The binder, a 117-residue nanobody, covered a group of β-strands and neighbouring loops on its target, a serine kinase from Treponema (possibly a single domain of it). This surface combined hydrophobic strand residues with acidic side chains and exposed loop backbone.

Target sequence: MILYIVGHLHILYDDVEDIKFLGIFSTKEKAKKAIQMLSKQPGFKDFPKIIDDNDIETDVIQGFYITKVVVDEIAEWKEGFTTVKWKE

Starting nanobody: QVQLVESGGGLVQAGGSLRLSCAASGIAFKHNTVAWYRQDPGKQRALVARIKISGATDYDDSVKGRFTISRDNAKNTVHLQMNSLKPEDTAVYYCNALAKLINVHYWGQGTQVTVSS

Predicted complex (target, then binder):
């Protein structure tokens, strides 16, 4: 079973990526209807593009993102984890 | 489904160069944070270089000035240009994409880089 997570990316000064979680939807069409409503609201109306995760043709990177997730599947970390040392 | 495939690894003498490539399907690199990690024998994976959705890059201090991450959005590929290679750069190198909205990492199978003295 596939669900659709909707988010919005706005890039602030100094390349700070502001990502908002907006909801989980049972179909892509329901996700798009929610985006259509939100795109009229302050902030969102300035960055209203719907960006599919596979869309390599657009130059627009700020806007709404729809990400697929598979229900009842482990997404990552099947081998466990170790703390990543960025500065060491 | 998402698939990342690395290439360009191999054996190289110290001081040499390699260019790693990563091709993606099921995900667009331009819309995700993309990184290279490496795993030394007997150790855990460590971040080497990262390119954010904005295009901004970060590097581990040990590779700054020697390695360059780049992204080709038209081909949906990411590269790691590795110059002035040292024996301590010997590792399996992994391509990684982070879908930040859901905090999920996607991994390739890795490519071996071996730097001989």
């Amino acid at each position: 079973m596939i669900l659709y997570i909707v988010g919005h990316l706005h890039i602030l000064y100094d390349d700070v990526e502001d990502i908002k979680f907006l909801g989980i939807f049972s179909t892509k069409e329901k996700a798009k209807k929610a985006i259509q409503m939100l795109s009229k609201q302050p902030g969102f109306k300035d960055f209203p593009k719907i960006i599919d995760d596979n869309d390599i043709e657009t130059d627009v990177i700020q806007g709404f993102y729809i990400t697929k997730v598979v229900v009842d599947e482990i997404a990552e970390w099947k081998e466990g984890f170790t703390t990543v040392k960025w500065k060491e | 489904q998402v698939q990342l495939v690395e290439s360009g690894g191999g054996l190289v003498q110290a001081g040499g160069s390699l260019r790693l490539s990563c091709a993606a399907s099921g995900i667009a690199f331009k819309h995700n944070t993309v990184a290279w990690y490496r795993q030394d024998p007997g150790k855990q994976r460590a971040l080497v270089a990262r390119i954010k959705i904005s295009g901004a890059t970060d590097y581990d201090d040990s590779v700054k000035g020697r390695f360059t991450i780049s992204r080709d959005n038209a081909k949906n590929t990411v590269h790691l240009q590795m110059n002035s290679l040292k024996p301590e750069d010997t590792a399996v190198y992994y391509c990684n994409a982070l879908a930040k909205l859901i905090n999920v990492h996607y991994w390739g199978q890795g490519t071996q880089v071996t730097v001989s003295s």

All structures were models, and every statement about binding came from a prediction, not an experiment. Both chains were numbered sequentially, without an antibody numbering scheme, and all replacements were in the binder.

In the starting design, which was the first working design, CDR1 met the target loop around Asp53 and the strand residue Tyr65. CDR2 lay against target Leu9, Ile11, Asp15 and Glu17. CDR3 paired with Glu17, covered the hydrophobic patch around target Ile5 and Gly7, and reached target Glu76.

Variant 1 combined I53L in CDR2 with A99H, K100R and H105N in CDR3, and it outperformed the start in silico by a wide margin. Binder Ala99 had made no stable contact, whereas His99 hydrogen-bonded to target Asp53 and Thr67. Binder Asn105 added a side-chain hydrogen bond to target Glu76, and Arg100 preserved the salt bridge to target Glu17. Binder Leu53 stayed on target Leu9 and Glu17 but left Ile61. The added polar bonds plausibly explained the gain, although no replacement was tested alone. This became the working design.

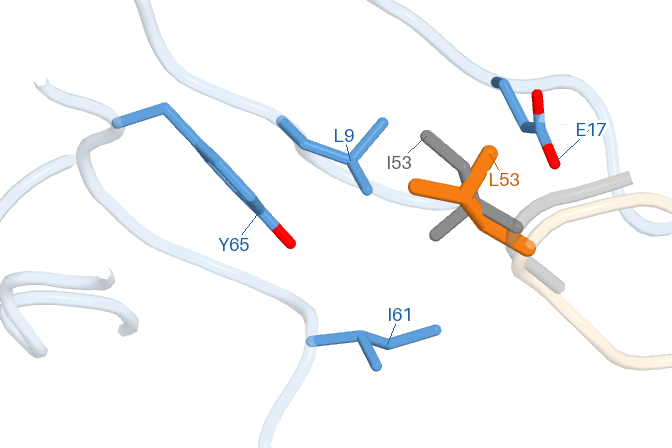
I53L beside target Leu9, Glu17, Ile61 and Tyr65, with the old side chain in gray, the new one in orange and target residues in blue. Throughout, dashed lines are the polar contacts of just the one model drawn; the description keeps to bonds found in a majority of the models.

Variant 2 (S54H, H99T, L101H, N105H) was predicted to be strongly deleterious and was discarded. No reliable complex emerged, so its contacts could not be read. Binder Leu101 had rested on target Ile5, Gly7 and Phe21, where a polar imidazole might fit poorly, and threonine may have been too short to reproduce the bonds of binder His99.

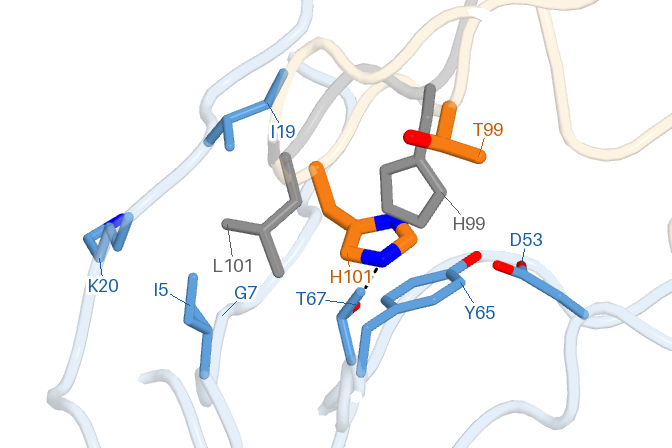
L101H and H99T near target Ile5, Gly7, Asp53 and Thr67.

In variant 3, I27S, K30I and H99F proved highly damaging in the prediction. Binder Phe99 still lay against target Thr67 but could not form the histidine's hydrogen bonds. Binder Ile30 touched target Ile51 and Ile61, giving up the lysine's bonds to the backbone of target Ile56 and Thr58. Binder position 27 lost its backbone bond to target Asn54, and His31 lost its bonds to target Asp55 and Tyr65. New hydrophobic contact apparently did not make up for this polar network, and the working design stood.

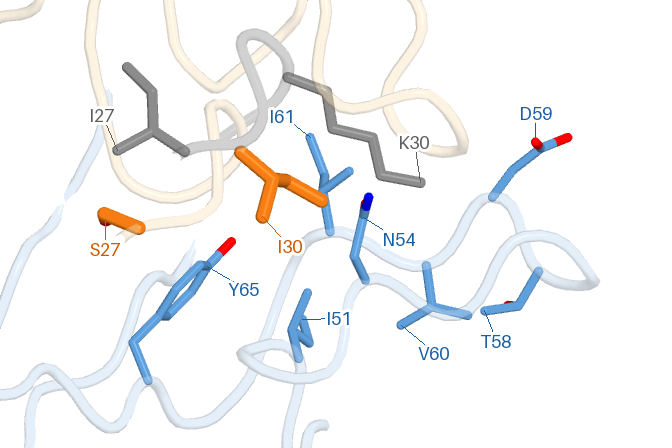
K30I and I27S with target Ile51, Asn54, Thr58 and Ile61.

Variant 4 carried K52R, L53Y, V104R and N105H. It fell far short of the working design in silico and could not be placed dependably on the target. Binder Lys52 and Leu53 had both adjoined target Glu17, so enlarging them together may have crowded CDR2, though the CDR3 changes could also have contributed.

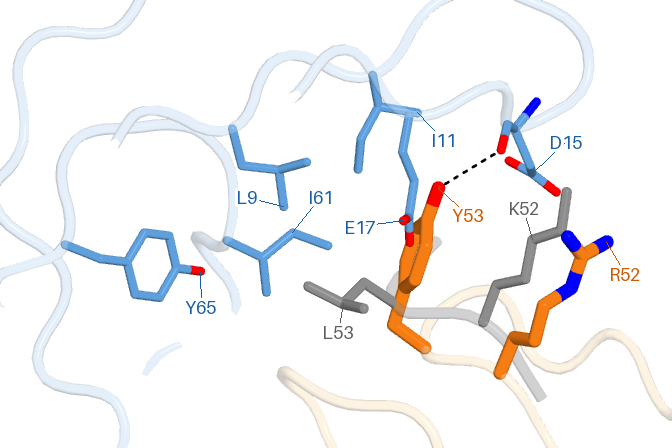
L53Y and K52R near target Leu9, Ile11, Asp15 and Glu17.

G26H, T33R, H99N and L101E made up variant 5, which was predicted to be severely damaging and left the binding mode unresolved. Binder Gly26 and Thr33 had only grazed the target. A likelier liability was binder Glu101, which would have brought a negative charge to a hydrophobic patch on an already acidic surface. None of these replacements was kept.

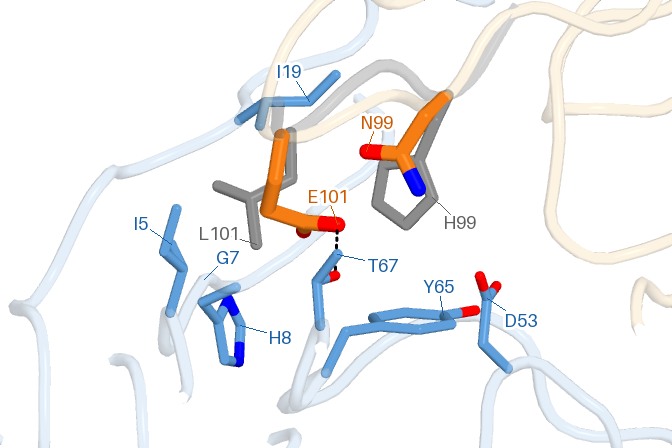
L101E and H99N with target Ile5, Gly7, Asp53 and Thr67.

Variant 6 (H31Y, S54V, R100K) underperformed in silico and was set aside. Binder Tyr31 kept the histidine's bond to the backbone of target Asp55 but not the one to Tyr65. Binder Val54 retained the serine's contacts, and Lys100 still paired with target Glu17. Elsewhere in CDR2, Lys52 slipped off target Glu17 and Ala56 off target Asp15. These small losses may have added up, but none was clearly responsible.

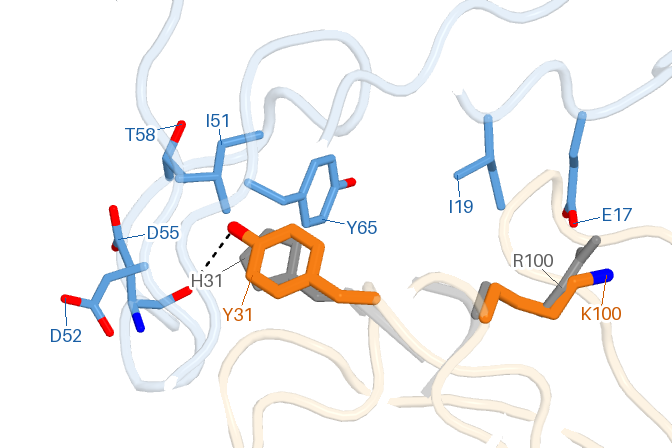
H31Y and R100K beside target Glu17, Ile19, Asp55 and Tyr65.

Variant 7 brought together K30G, L53I, R100L and N105H, a set predicted to be deleterious. Binder Leu100 moved to target Tyr65, abandoning the Glu17 salt bridge. Binder Gly30 had no side chain with which to bond the target loop, and His105 only brushed target Glu76. Binder Ile53 regained target Ile61, but this seemingly did not offset the lost polar anchors. The working design was unchanged.

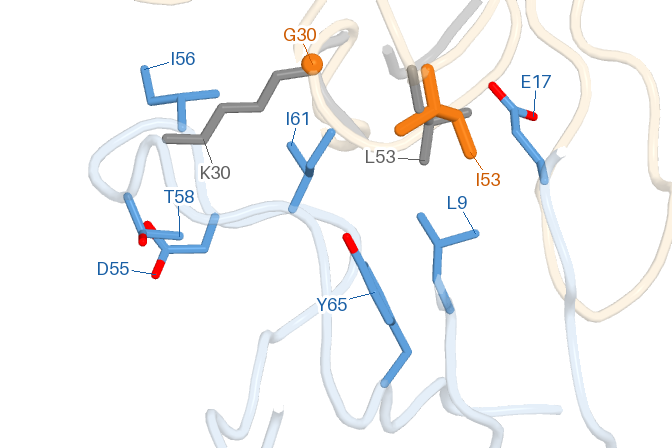
L53I and K30G with target Leu9, Glu17, Thr58 and Ile61.

With I27F, H99G and L101F, variant 8 underperformed heavily in silico, yielding no trustworthy arrangement of the two chains. Glycine removed the binder side chain that had bonded to target Asp53 and Thr67. Phenylalanine kept binder position 101 hydrophobic, but its rigid ring may not have suited the space over target Gly7. The variant was dropped.

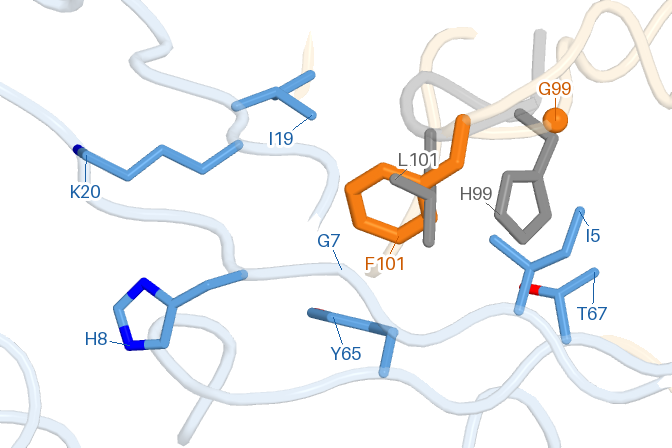
L101F and H99G near target Ile5, Gly7, Tyr65 and Thr67.

Variant 9 (S54R, R100N, L101I, I102Y) was predicted to be very damaging, and its docking was too uncertain to interpret. Asparagine at binder position 100 could not form a salt bridge with target Glu17. The β-branched Ile101 and bulky Tyr102 would also have reshaped the CDR3 segment that covered target Ile5, Thr67 and Val69. It was not pursued.

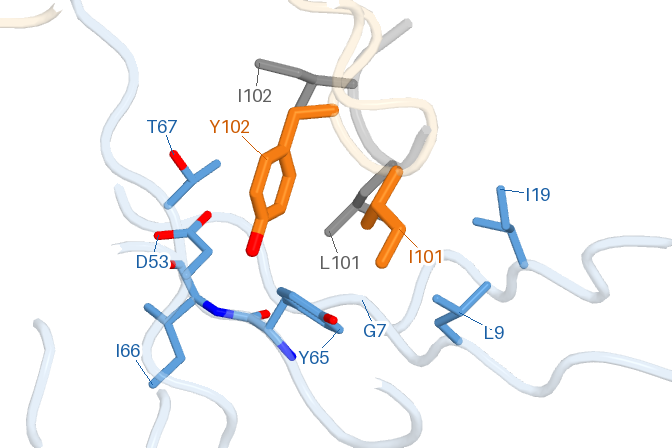
L101I and I102Y with target Gly7, Ile19, Tyr65 and Thr67.

K30H, R100Y and L101V, in variant 10, performed far below the working design in silico and gave no credible complex. Each altered a binder anchor: histidine had less reach toward the target loop than lysine, tyrosine lacked a charge for target Glu17, and valine offered less surface to target Ile5. Their effects could not be separated, and all were discarded.

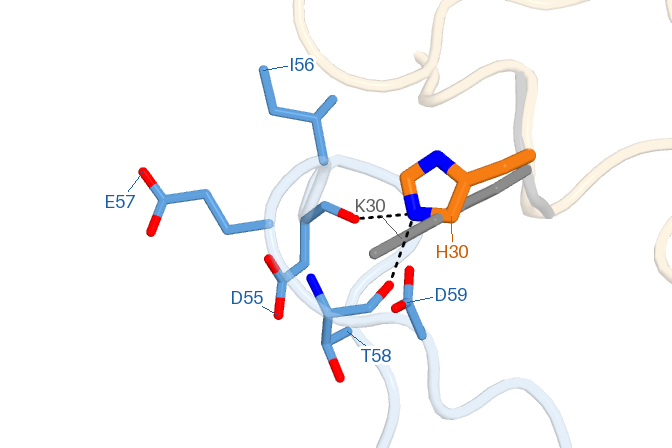
K30H beside the target loop from Asp55 to Asp59.

Variant 11 introduced L53H, S54N, R100F and L101Y, and the combination was predicted to be strongly deleterious. Without a settled binding mode, only the former contacts offered clues. Binder position 53 would have presented a polar ring to target Leu9, while aromatic residues displaced both the Glu17 salt bridge and the leucine over target Gly7. The working design was retained.

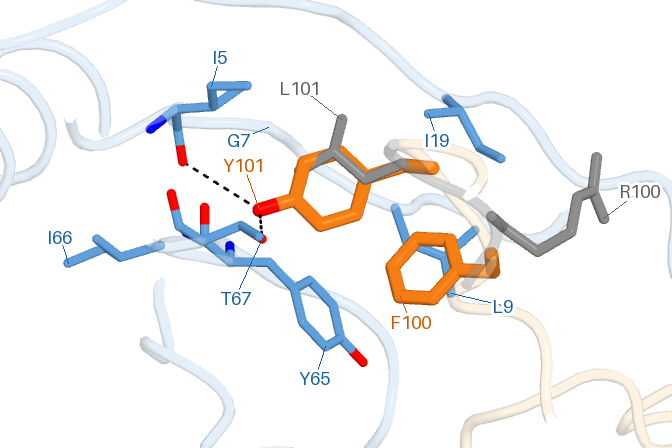
L101Y and R100F near target Ile5, Gly7, Ile19 and Tyr65.

Variant 12 (A28H, K52R, L53F, R100M) underperformed greatly in silico and was rejected, its position on the target undetermined. Methionine offered length but no charge to target Glu17. As in variant 4, binder Arg52 accompanied an aromatic residue at position 53, and the complex was lost with binder Leu101 intact, consistent with limited room in CDR2.

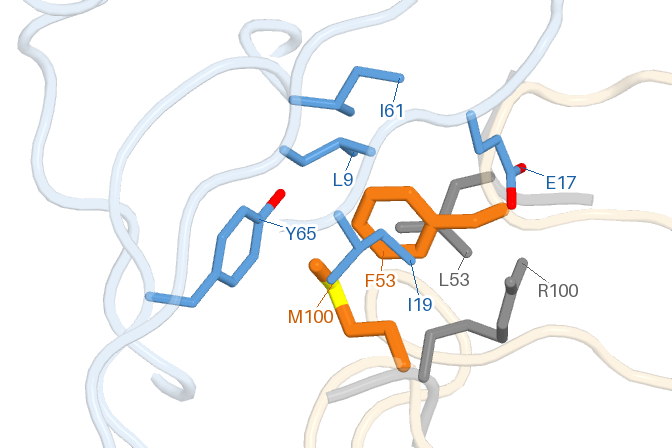
L53F and R100M with target Leu9, Glu17, Ile19 and Ile61.

Variant 13, comprising A28S, H31I and S54T, was predicted to be beneficial and became the working design. Binder Ile31 traded the histidine's hydrogen bonds for hydrophobic contact with target Leu9, while staying against Tyr65. Binder Thr54 remained on target Ile11 and Asp15, and Lys30 shifted to the backbone of target Asp55. Backbone bonds from binder positions 28 and 54 were lost, as was the bond from His99 to target Asp53. Better nonpolar packing at position 31 may have outweighed these losses, but the contacts did not clearly account for the gain.

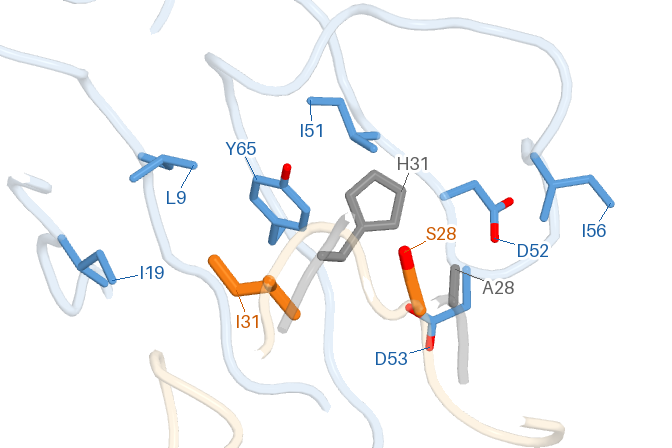
H31I and A28S near target Leu9, Ile51, Asp53 and Tyr65.

In variant 14, K30N, T33I and N105P were predicted to be damaging relative to this new working design and were not kept. Binder Asn30 bonded to the backbone of target Thr58 and Val60 instead of Asp55, and Ile33 remained peripheral. Binder Pro105, lacking both a backbone NH and a polar side chain, touched target Glu76 and Trp77 but lost the hydrogen bonds to Glu76. CDR2 also loosened from target Glu17, and these losses probably outweighed the new contacts.

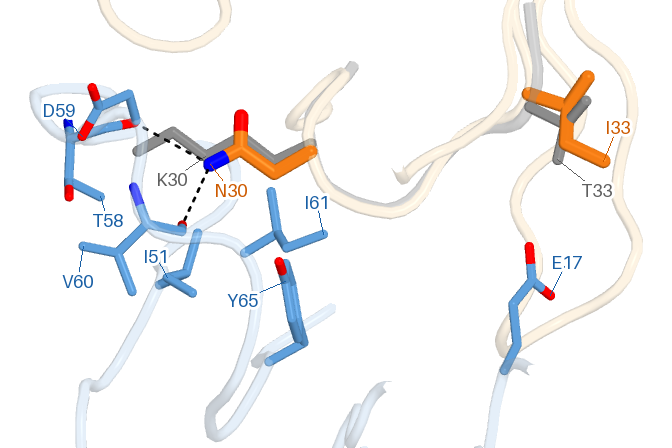
K30N and T33I with target Glu17, Thr58, Val60 and Ile61.

Variant 15 (S28G, K52I, T54P) underperformed in silico, leaving the working design in place. Binder Gly28 made backbone bonds to target Asp53 and Asn54, but CDR2 largely disengaged. Binder Ile52 and Pro54 had no lasting target contact, and Leu53 left target Leu9. This suggested that extra bonds in CDR1 could not substitute for a seated CDR2.

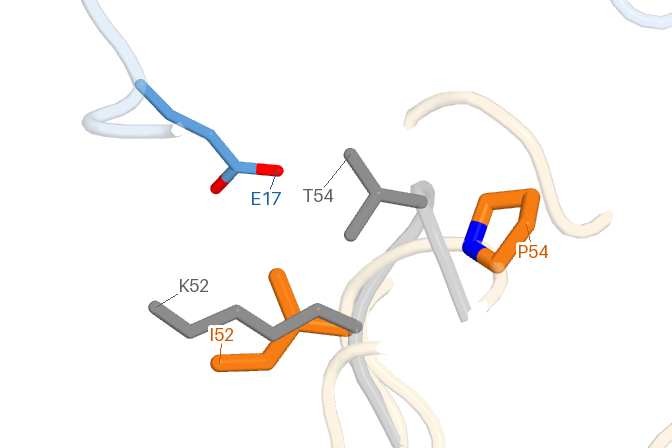
T54P and K52I near target Glu17, with the old binder superimposed on the new pose.

Variant 16 combined I27A, N32L and A56K and was predicted to be advantageous, so all three were carried forward. Binder positions 27 and 32 made little or no contact before or after. Binder Lys56 lay against target Asp15, which alanine had only skimmed, placing a positive charge by an acidic residue without a modelled salt bridge. CDR1 also resettled, with Ser28 on target Tyr65, the Phe29 backbone bonded to target Asp53, and Lys30 bonded to the backbone of target Val60. Either change could have contributed.

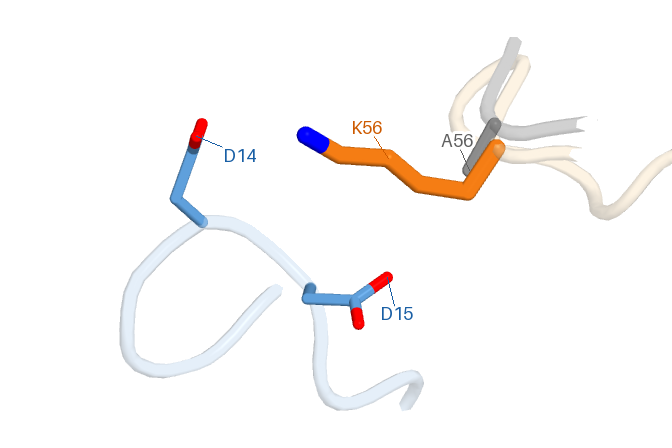
A56K beside target Asp14 and Asp15.

Variant 17 (T54E, R100A, L101Y) was predicted to be highly deleterious and produced no dependable complex. Binder Glu54 would have faced target Asp15 and Glu17 with a like charge, Ala100 removed the salt bridge, and Tyr101 may have been too bulky for the site on target Ile5 and Gly7. It was discarded.

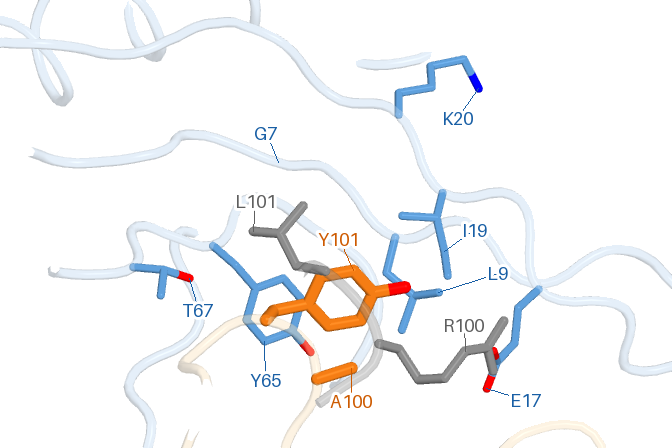
L101Y and R100A with target Gly7, Glu17, Ile19 and Tyr65.

The best design overall was variant 16, which accumulated the replacements of variants 1, 13 and 16. It far outperformed the start in silico, and its interface was predicted with confidence.

Final nanobody: QVQLVESGGGLVQAGGSLRLSCAASGASFKILTVAWYRQDPGKQRALVARIKLTGKTDYDDSVKGRFTISRDNAKNTVHLQMNSLKPEDTAVYYCNALHRLINVNYWGQGTQVTVSS

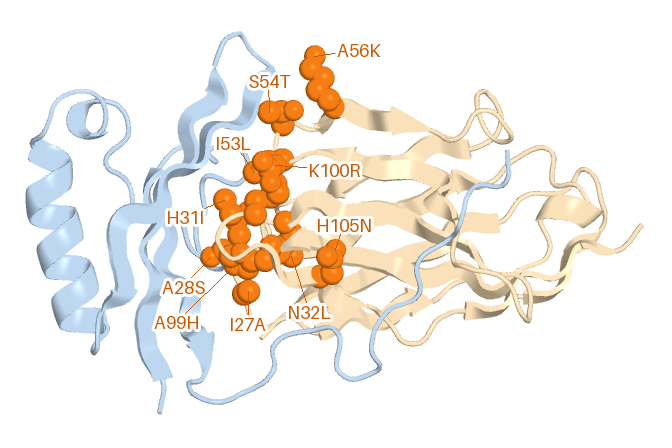
The whole final complex, with the target in pale blue, the binder in pale orange and side chains that differ from the start as orange spheres.

Because replacements were always tested in groups, the preferences at single positions remained inferences. In CDR3, the predictions favored binder His99 for hydrogen bonding to target Thr67, a positive residue at 100 (arginine in the best design) for Glu17, Leu101 over Ile5 and Gly7, Ile102 against Thr67 and Val69, and Asn105 for Glu76. In CDR2, they favored Lys52 by target Glu17, an aliphatic residue at 53 on Leu9, a small serine or threonine at 54 on Ile11, and Lys56 beside Asp15. In CDR1, they favored Lys30 reaching the target's loop backbone and Ile31 on Leu9 and Tyr65. The changes to avoid were any substitution of binder Leu101, even by isoleucine or valine, since every such variant lost a reliable complex, along with removal of His99 or the charge at 100, rings at 53, proline at 54 or 105, and acidic side chains facing this acidic surface.